Interviewer: A tryptophan with a phenylalanine right beside it marks this site on the HTH LytTR-type domain of the sensory transduction protein LytR, from Staphylococcus saprophyticus subsp. saprophyticus.

The target sequence is: LPIEVNERIHIINLDDIIAVSVNNGITTINTTLDDFETSEPLSHYEKKIETQNFMRIHRATLINKSHIQTIEHWFNYTYQLTMTNQLRFQVSRSYMKTFKQMMGL

The starting minibinder, 78 residues long, is: MSKAERQAILQGAKEILQEIKDTGGEEGREYYIAQLRKYIAQLHAILRAMLDMDEEEDDELQFVATQSQNALDKLLAQ

Predicted complex (target, then binder):
């Protein structure tokens, strides 16, 4: 996956990508090595990532299924994920059905 | 709680997260821990009240509450 930061293009293996999330118009890509911040929208990376190992779990979050460490019940009948880098991400209600199907839950 | 009060709490949490991101959070660590604990408690209370009143899900409140917890965990791990 090419990730451009400050006119430098980083080539990151998909297996090393843990999550892609957007906050206040800034996209953060969490990897096993470093985190990257870009101005490209979430959909830009979603289109470039053609593998079945990634799924959208929230309007602001795309995760790599290979990096899910735990899945816990949240009080609003959804799930909270803990990833292999210990970051937590929320599965929103809109994505719960698809998430459960993809995970065999 | 009013919608304006919910928005103020959400915005306050987002501002604390931005300050931690901009500064690293190491100077004023105890201040940021206290602020994050306060906002997490407030955000959780809002989300529980909305669930109790059968209000529609607010994805942004959930996201910010979870990111506030991530920031708190990172500061506590130091």
């Amino acid at each position: 996956l090419p990730i451009e930061v400050n006119e430098r293009i980083h080539i990151i293996n998909l297996d090393d990508i843990i999550a892609v999330s957007v906050n206040n118009g800034i996209t953060t890509i969490n990897t096993t090595l470093d985190d990257f911040e870009t101005s490209e929208p979430l959909s830009h990376y979603e289109k470039k990532i053609e593998t079945q190992n990634f799924m959208r779990i929230h309007r602001a979050t795309l995760i790599n299924k290979s990096h899910i460490q735990t899945i816990e019940h949240w009080f609003n009948y959804t799930y909270q994920l803990t990833m292999t880098n210990q970051l937590r991400f929320q599965v929103s209600r809109s994505y719960m059905k698809t998430f459960k199907q993809m995970m065999g839950l | 709680m009013s919608k304006a009060e919910r928005q103020a709490i959400l915005q306050g949490a987002k501002e604390i997260l931005q300050e931690i991101k901009d500064t690293g959070g190491e100077e004023g660590r105890e201040y940021y821990i206290a602020q994050l604990r306060k906002y997490i408690a407030q955000l959780h209370a809002i989300l529980r009240a909305m669930l109790d009143m059968d209000e529609e899900e607010d994805d942004e409140l959930q996201f910010v509450a979870t990111q506030s917890q991530n920031a708190l965990d990172k500061l506590l791990a130091q």

How do the two meet?

Designer: The structures and binding outcomes here are all computer predictions, not measurements. The binder's second helix lies against that aromatic pair, target W74 and F75. Its third helix runs past target H58, R59 and the stretch from L87 to R93, while its first offers a salt bridge to target E37.

Interviewer: Should I expect the binder mutation R48L to leave binding intact, or change it?

Designer: Change it, for the worse, in the prediction. Arginine and leucine both rest against target F75 from helix 2, and binder L47 gains a contact with target W74. The contacts don't explain the decline.

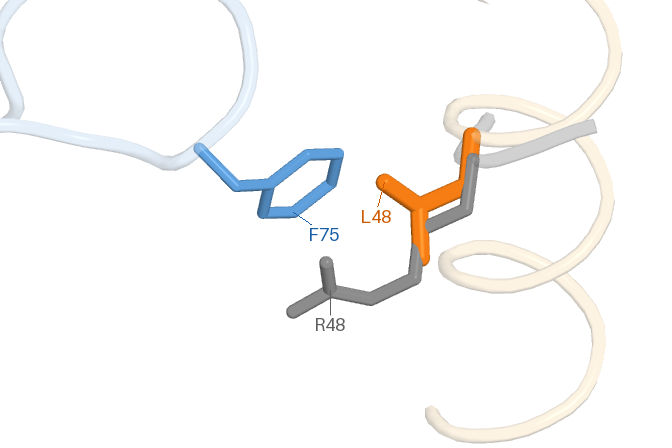
R48L beside target F75, with the old side chain gray, the new one orange and target residues blue. The close-ups each come from a single predicted structure, whose polar contacts are dashed; the discussion ignores those that don't recur across predictions.

Interviewer: Would you expect Q62Y to loosen the binder's hold?

Designer: Yes, the predicted hold loosens. The glutamine in helix 3 lies against target Q90. Tyrosine may be too bulky there, but the variant cannot be placed reliably, so that is only an inference.

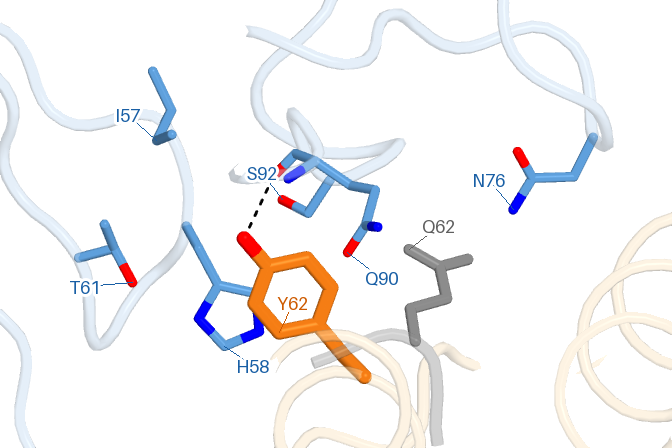
Q62Y among target H58, T61, N76, Q90 and S92.

Interviewer: Would you expect E60D to destabilise the complex?

Designer: No, the complex is likely stabilised a great deal, and this becomes the working design. The helix 3 glutamate only grazes target R59, whereas aspartate forms a salt bridge with it. The shorter side chain may position the same charge better.

The binder also shifts. Its D58 gains a hydrogen bond to target N76, and its Q62 one to the backbone of target F75, while binder L51 leaves target N76 and binder E57 loses its bonds to target R93.

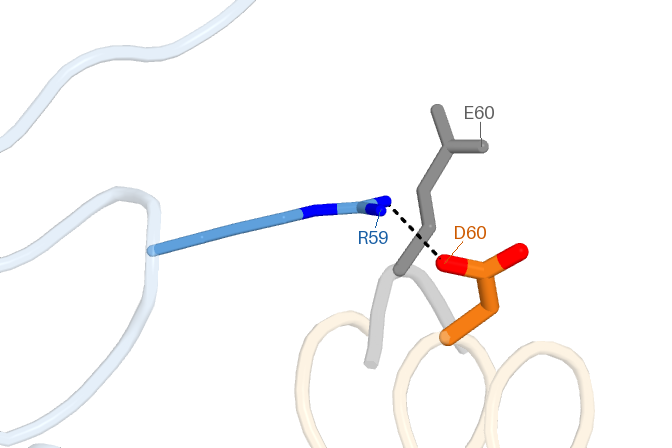
E60D with target R59.

Interviewer: Does D58L leave binding intact, or change it?

Designer: It leaves predicted binding about intact. Leucine keeps this helix 3 position against target N76, but gives up aspartate's hydrogen bond there and its salt bridge to target R93. New polar contacts, including binder E56 with target R59, may compensate. The mutation is not kept.

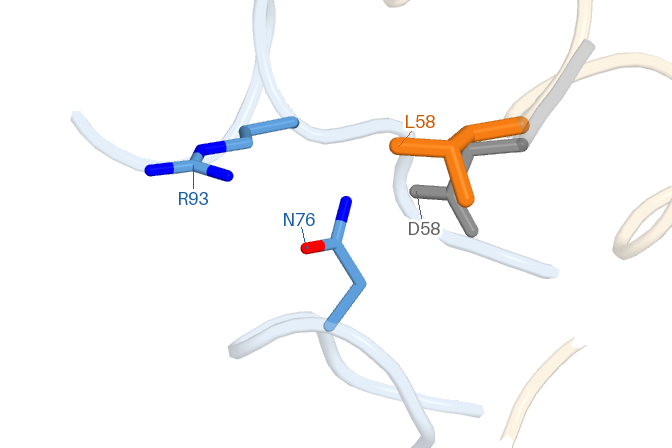
D58L with target N76 and R93.

Interviewer: Would M53T loosen the hold?

Designer: Yes, the modelled hold loosens sharply. This loop methionine only brushes target N76, and threonine has no lasting target contact. Yet the binder moves, and its D58 loses target N76. Perhaps the short, branched threonine reshapes the loop leading into helix 3.

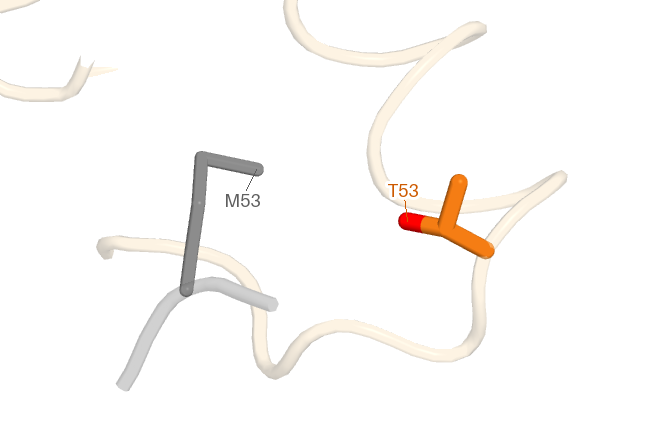
M53T, with the old binder laid onto the new pose.

Interviewer: Would you expect Q62F to destabilise the complex?

Designer: Yes, it is likely much less stable. In the working design, binder Q62 hydrogen-bonds to target T78, Q90 and the backbone of F75. Phenylalanine touches all of these but cannot make those bonds, and the salt bridge from binder D60 to target R59 goes too. Despite its aromatic neighbours, this spot seems to need a polar partner.

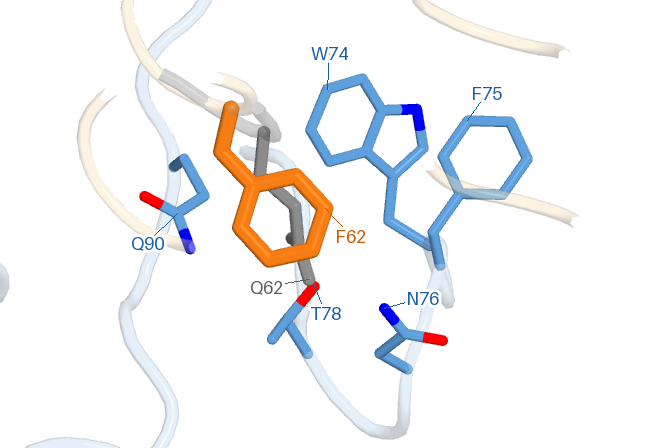
Q62F among target W74, F75, N76, T78 and Q90.

Interviewer: Should I expect L51V to preserve binding, or change it?

Designer: Change it, for the better, according to the prediction, so it joins E60D in the working design. Neither leucine nor valine at this loop position stays in contact with the target, which leaves the gain unexplained by contacts.

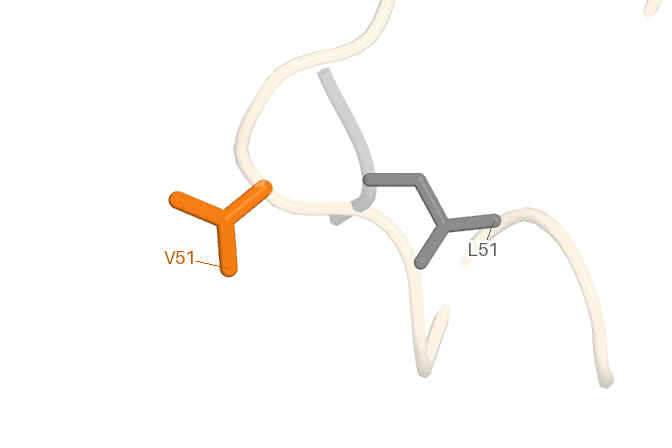
L51V, with no target residue close enough to draw.

Interviewer: Would I16L loosen the hold?

Designer: No, the computed hold is about the same. Neither of these hydrophobic isomers engages the target steadily from helix 1. A salt bridge appears between binder D59 and target R59 without evident benefit, and isoleucine stays.

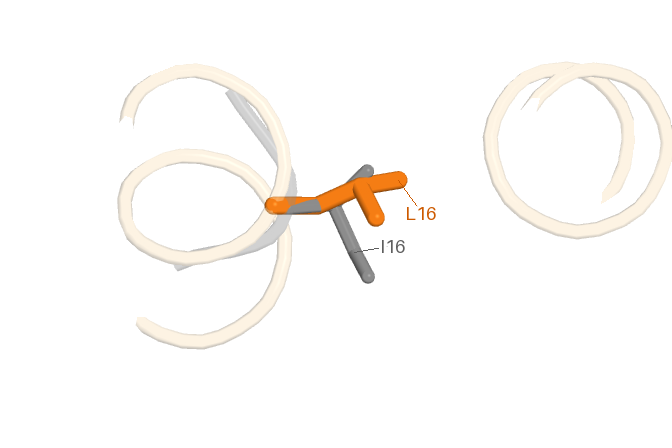
I16L, with no target residue in view.

Interviewer: Would D59H destabilise the complex?

Designer: Yes, the complex is likely destabilised severely. From helix 3, the aspartate hydrogen-bonds to target H58 and Q90. Histidine loses both bonds and leans on target S92 instead, while binder D58 parts from target N76. A larger, mostly neutral ring apparently cannot stand in for the compact carboxylate.

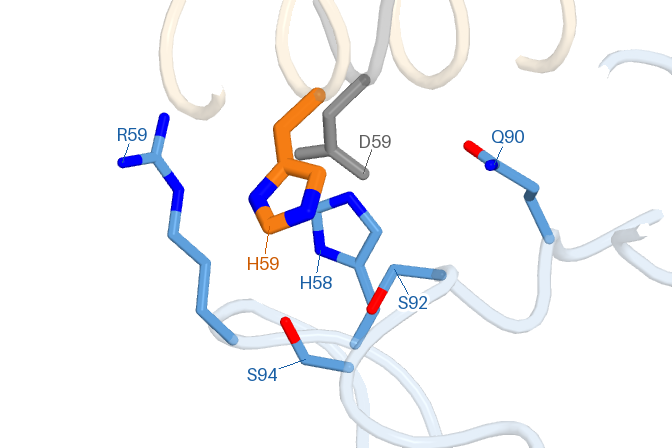
D59H with target H58, R59, Q90, S92 and S94.

Interviewer: Does Q18T leave binding intact, or alter it?

Designer: Binding is predicted to stay much as it is, so glutamine remains. It reaches from helix 1 to hydrogen-bond with target N24, which the shorter threonine hardly meets. That bond seems dispensable, though new contacts, such as binder M50 against target N76, could mask its loss.

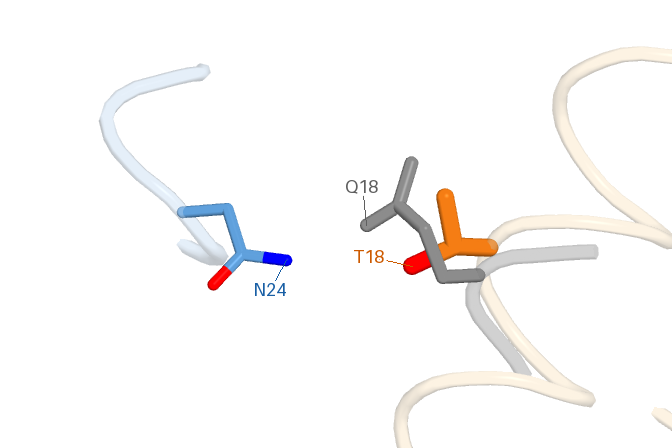
Q18T with target N24.

Interviewer: Would you expect T66K to loosen the hold?

Designer: Yes, the predicted hold is far looser. This helix 3 threonine hydrogen-bonds to target Q80 and nestles against target R88 and F89. The lysine variant has no dependable structure on the target, but a long, positive side chain plausibly fits badly beside that arginine.

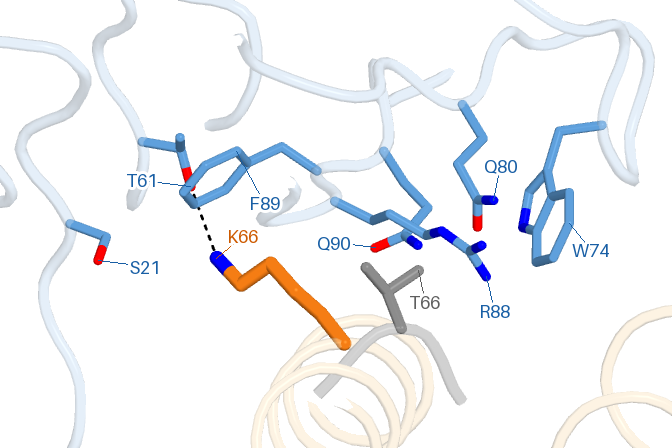
T66K among target W74, Q80, R88, F89 and Q90.

Interviewer: Would F63Q destabilise the complex?

Designer: Yes, likely by a wide margin. The phenylalanine, also in helix 3, lies against target H58 and A60, while its backbone hydrogen-bonds to target Q90. Glutamine bonds to the backbone of target V22 instead, and the binder shifts. The new bond probably cannot replace the ring's broad nonpolar surface.

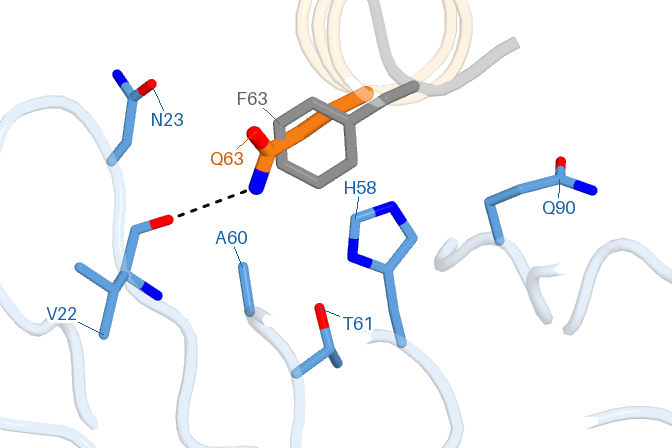
F63Q among target V22, H58, A60 and Q90.

Interviewer: Should I expect H44Y to leave binding intact, or change it?

Designer: Change it, much for the worse, in the prediction. The helix 2 histidine sits against target F75. Tyrosine is longer and might crowd that contact, but the variant's placement is too uncertain to tell.

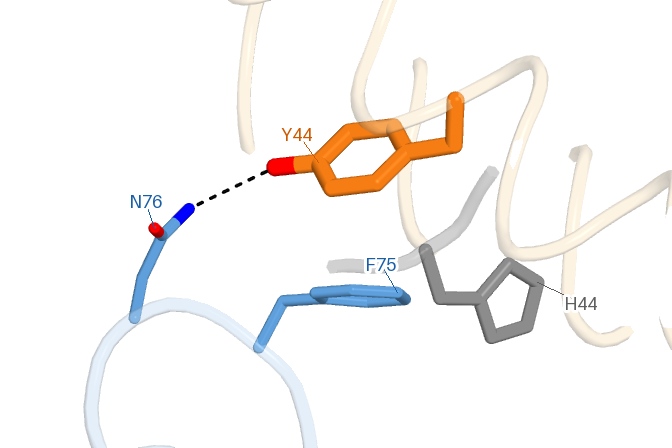
H44Y near target F75 and N76, with the old binder laid onto the new pose.

Interviewer: Would L47Y loosen the hold?

Designer: Yes, the modelled hold weakens greatly. Like leucine, tyrosine meets target F75 from helix 2, and it adds a hydrogen bond to target N76. However, binder D58 loses target N76, and binder Q62 loses target W74. The bigger side chain seems to win its contact at the expense of helix 3.

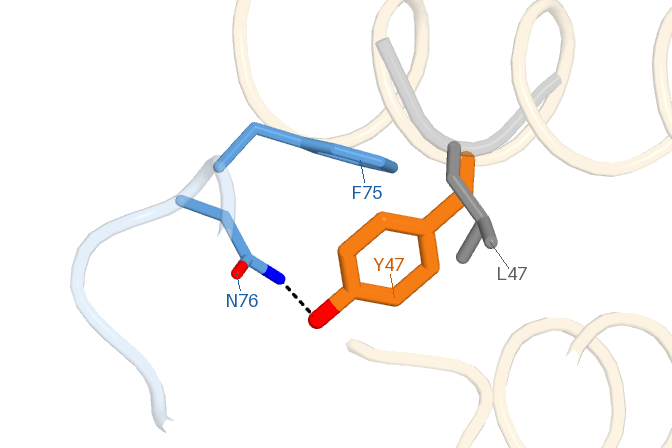
L47Y near target F75 and N76, with the old binder laid onto the new pose.

Interviewer: Would you expect E55S to destabilise the complex?

Designer: No, stability likely stays about the same. Glutamate, early in helix 3, rests against target R93, which serine scarcely reaches. Binder D59 gains a salt bridge to target R59 as binder D73 loses one to target R88, so the changes may balance. Glutamate is retained.

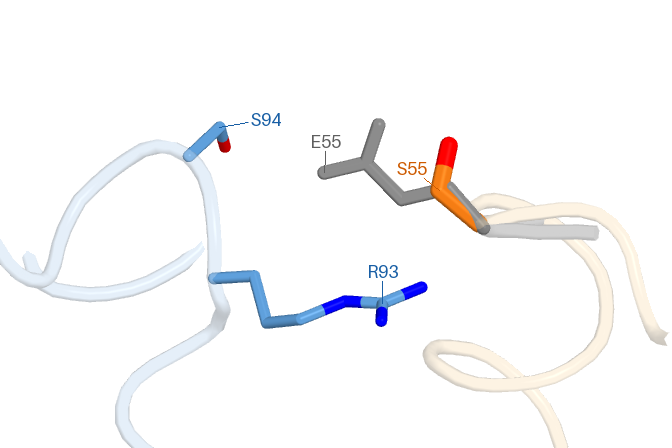
E55S with target R93 and S94.

Interviewer: Does E27A preserve binding, or change it?

Designer: Predicted binding is essentially intact. Neither side chain at this loop position keeps in touch with the target, so the charge probably matters little to the interface. The mutation is not carried forward.

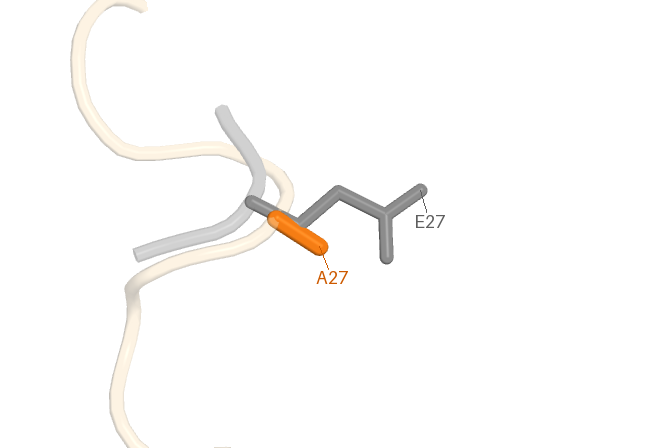
E27A, with no target residue near enough to show.

Interviewer: Would you expect D58M to loosen the hold?

Designer: No, it is predicted to tighten it, and methionine enters the working design. It lies against target N76 without aspartate's hydrogen bond, and binder E55 now bonds to that asparagine. Since leucine brings no gain in the earlier design, hydrophobicity alone is an unlikely reason. Methionine's flexible, unbranched shape may fit better.

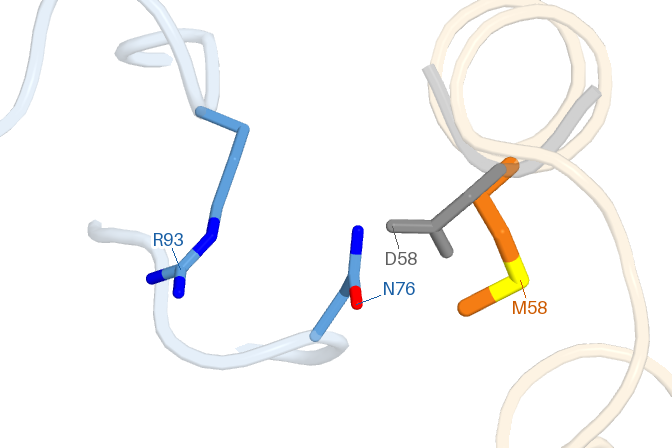
D58M with target N76 and R93.

Interviewer: Would Q62V destabilise the complex?

Designer: Yes, it is likely far less stable. Valine still touches target W74 and Q90, but lacks glutamine's hydrogen bonds to target T78 and the F75 backbone. Binder D59 also loses its bonds to target H58 and Q90. With a small side chain falling short as well as both aromatics, the amide and its reach look important.

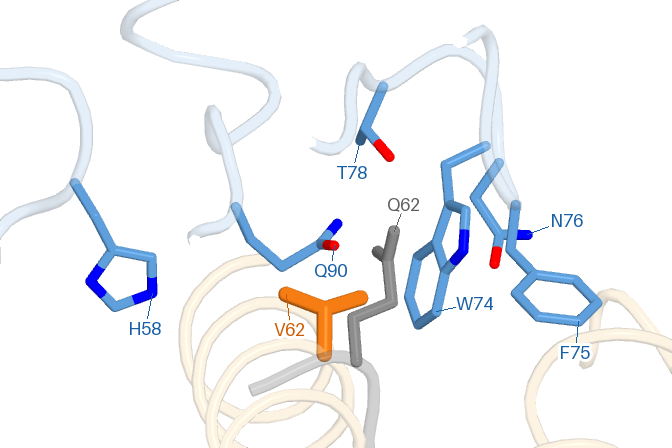
Q62V among target H58, W74, F75, T78 and Q90.

Interviewer: Should I expect M58E to leave binding intact, or change it?

Designer: Change it, for the worse, by the prediction, so methionine stays. Glutamate trades the contact with target N76 for a salt bridge to target R93. Binder E55 loses its bond to target N76, and binder D59 its bonds to target H58 and Q90. The new charge pair apparently does not repay those losses.

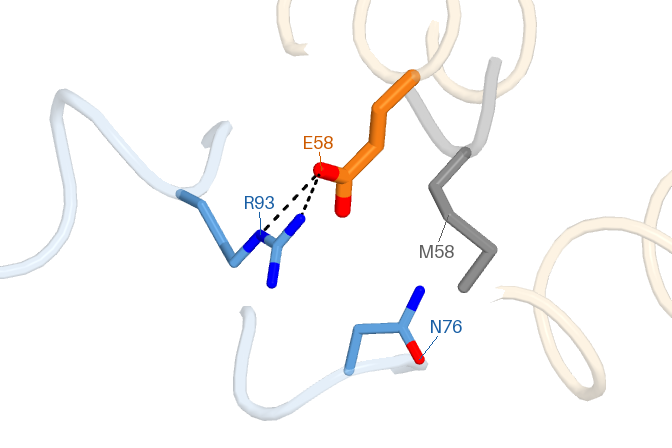
M58E with target N76 and R93.

Interviewer: Which design comes out best overall?

Designer: The one carrying L51V+D58M+E60D, which is predicted to bind far better than the start and has a confidently modelled interface.

Its sequence is: MSKAERQAILQGAKEILQEIKDTGGEEGREYYIAQLRKYIAQLHAILRAMVDMDEEEMDDLQFVATQSQNALDKLLAQ

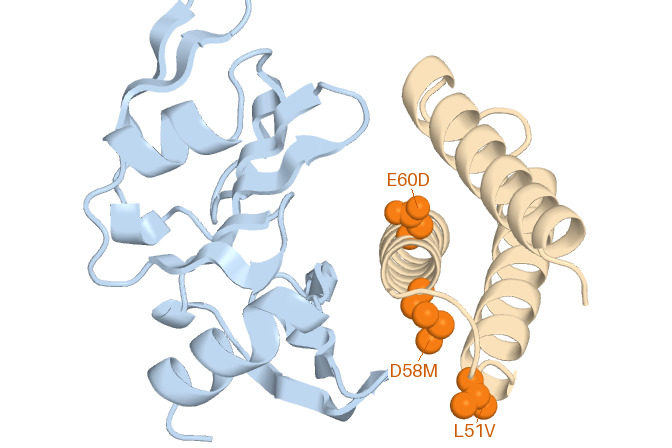
The whole final complex, with the target pale blue, the binder pale orange and the side chains of L51V+D58M+E60D as orange spheres.

Interviewer: So what does this target want from a binder?

Designer: The predictions favor an interface carried by helix 3. They prefer short acids at binder 59 and 60, the first bonding to target H58 and Q90, the second pairing with target R59. They also favor glutamine at binder 62 to reach target T78 and the F75 backbone, phenylalanine at binder 63 against target H58 and A60, and threonine at binder 66 by target Q80. Binder Q69, N70 and D73 continue along target R88, though no variant tests them.

Around that core, the predictions favor methionine at binder 58 against target N76, binder H44 and L47 against target F75, and V51 and M53 in the binder's loop. Binder positions 16, 18, 27 and 55 tolerate the mutations tried.

On the binder, they argue against tyrosine at 44 or 47, leucine at 48, threonine at 53, glutamate at 58 and lysine at 66. They also warn against giving up the hydrogen bonds at 59 and 62 or the ring at 63, even when the replacement makes new contacts of its own.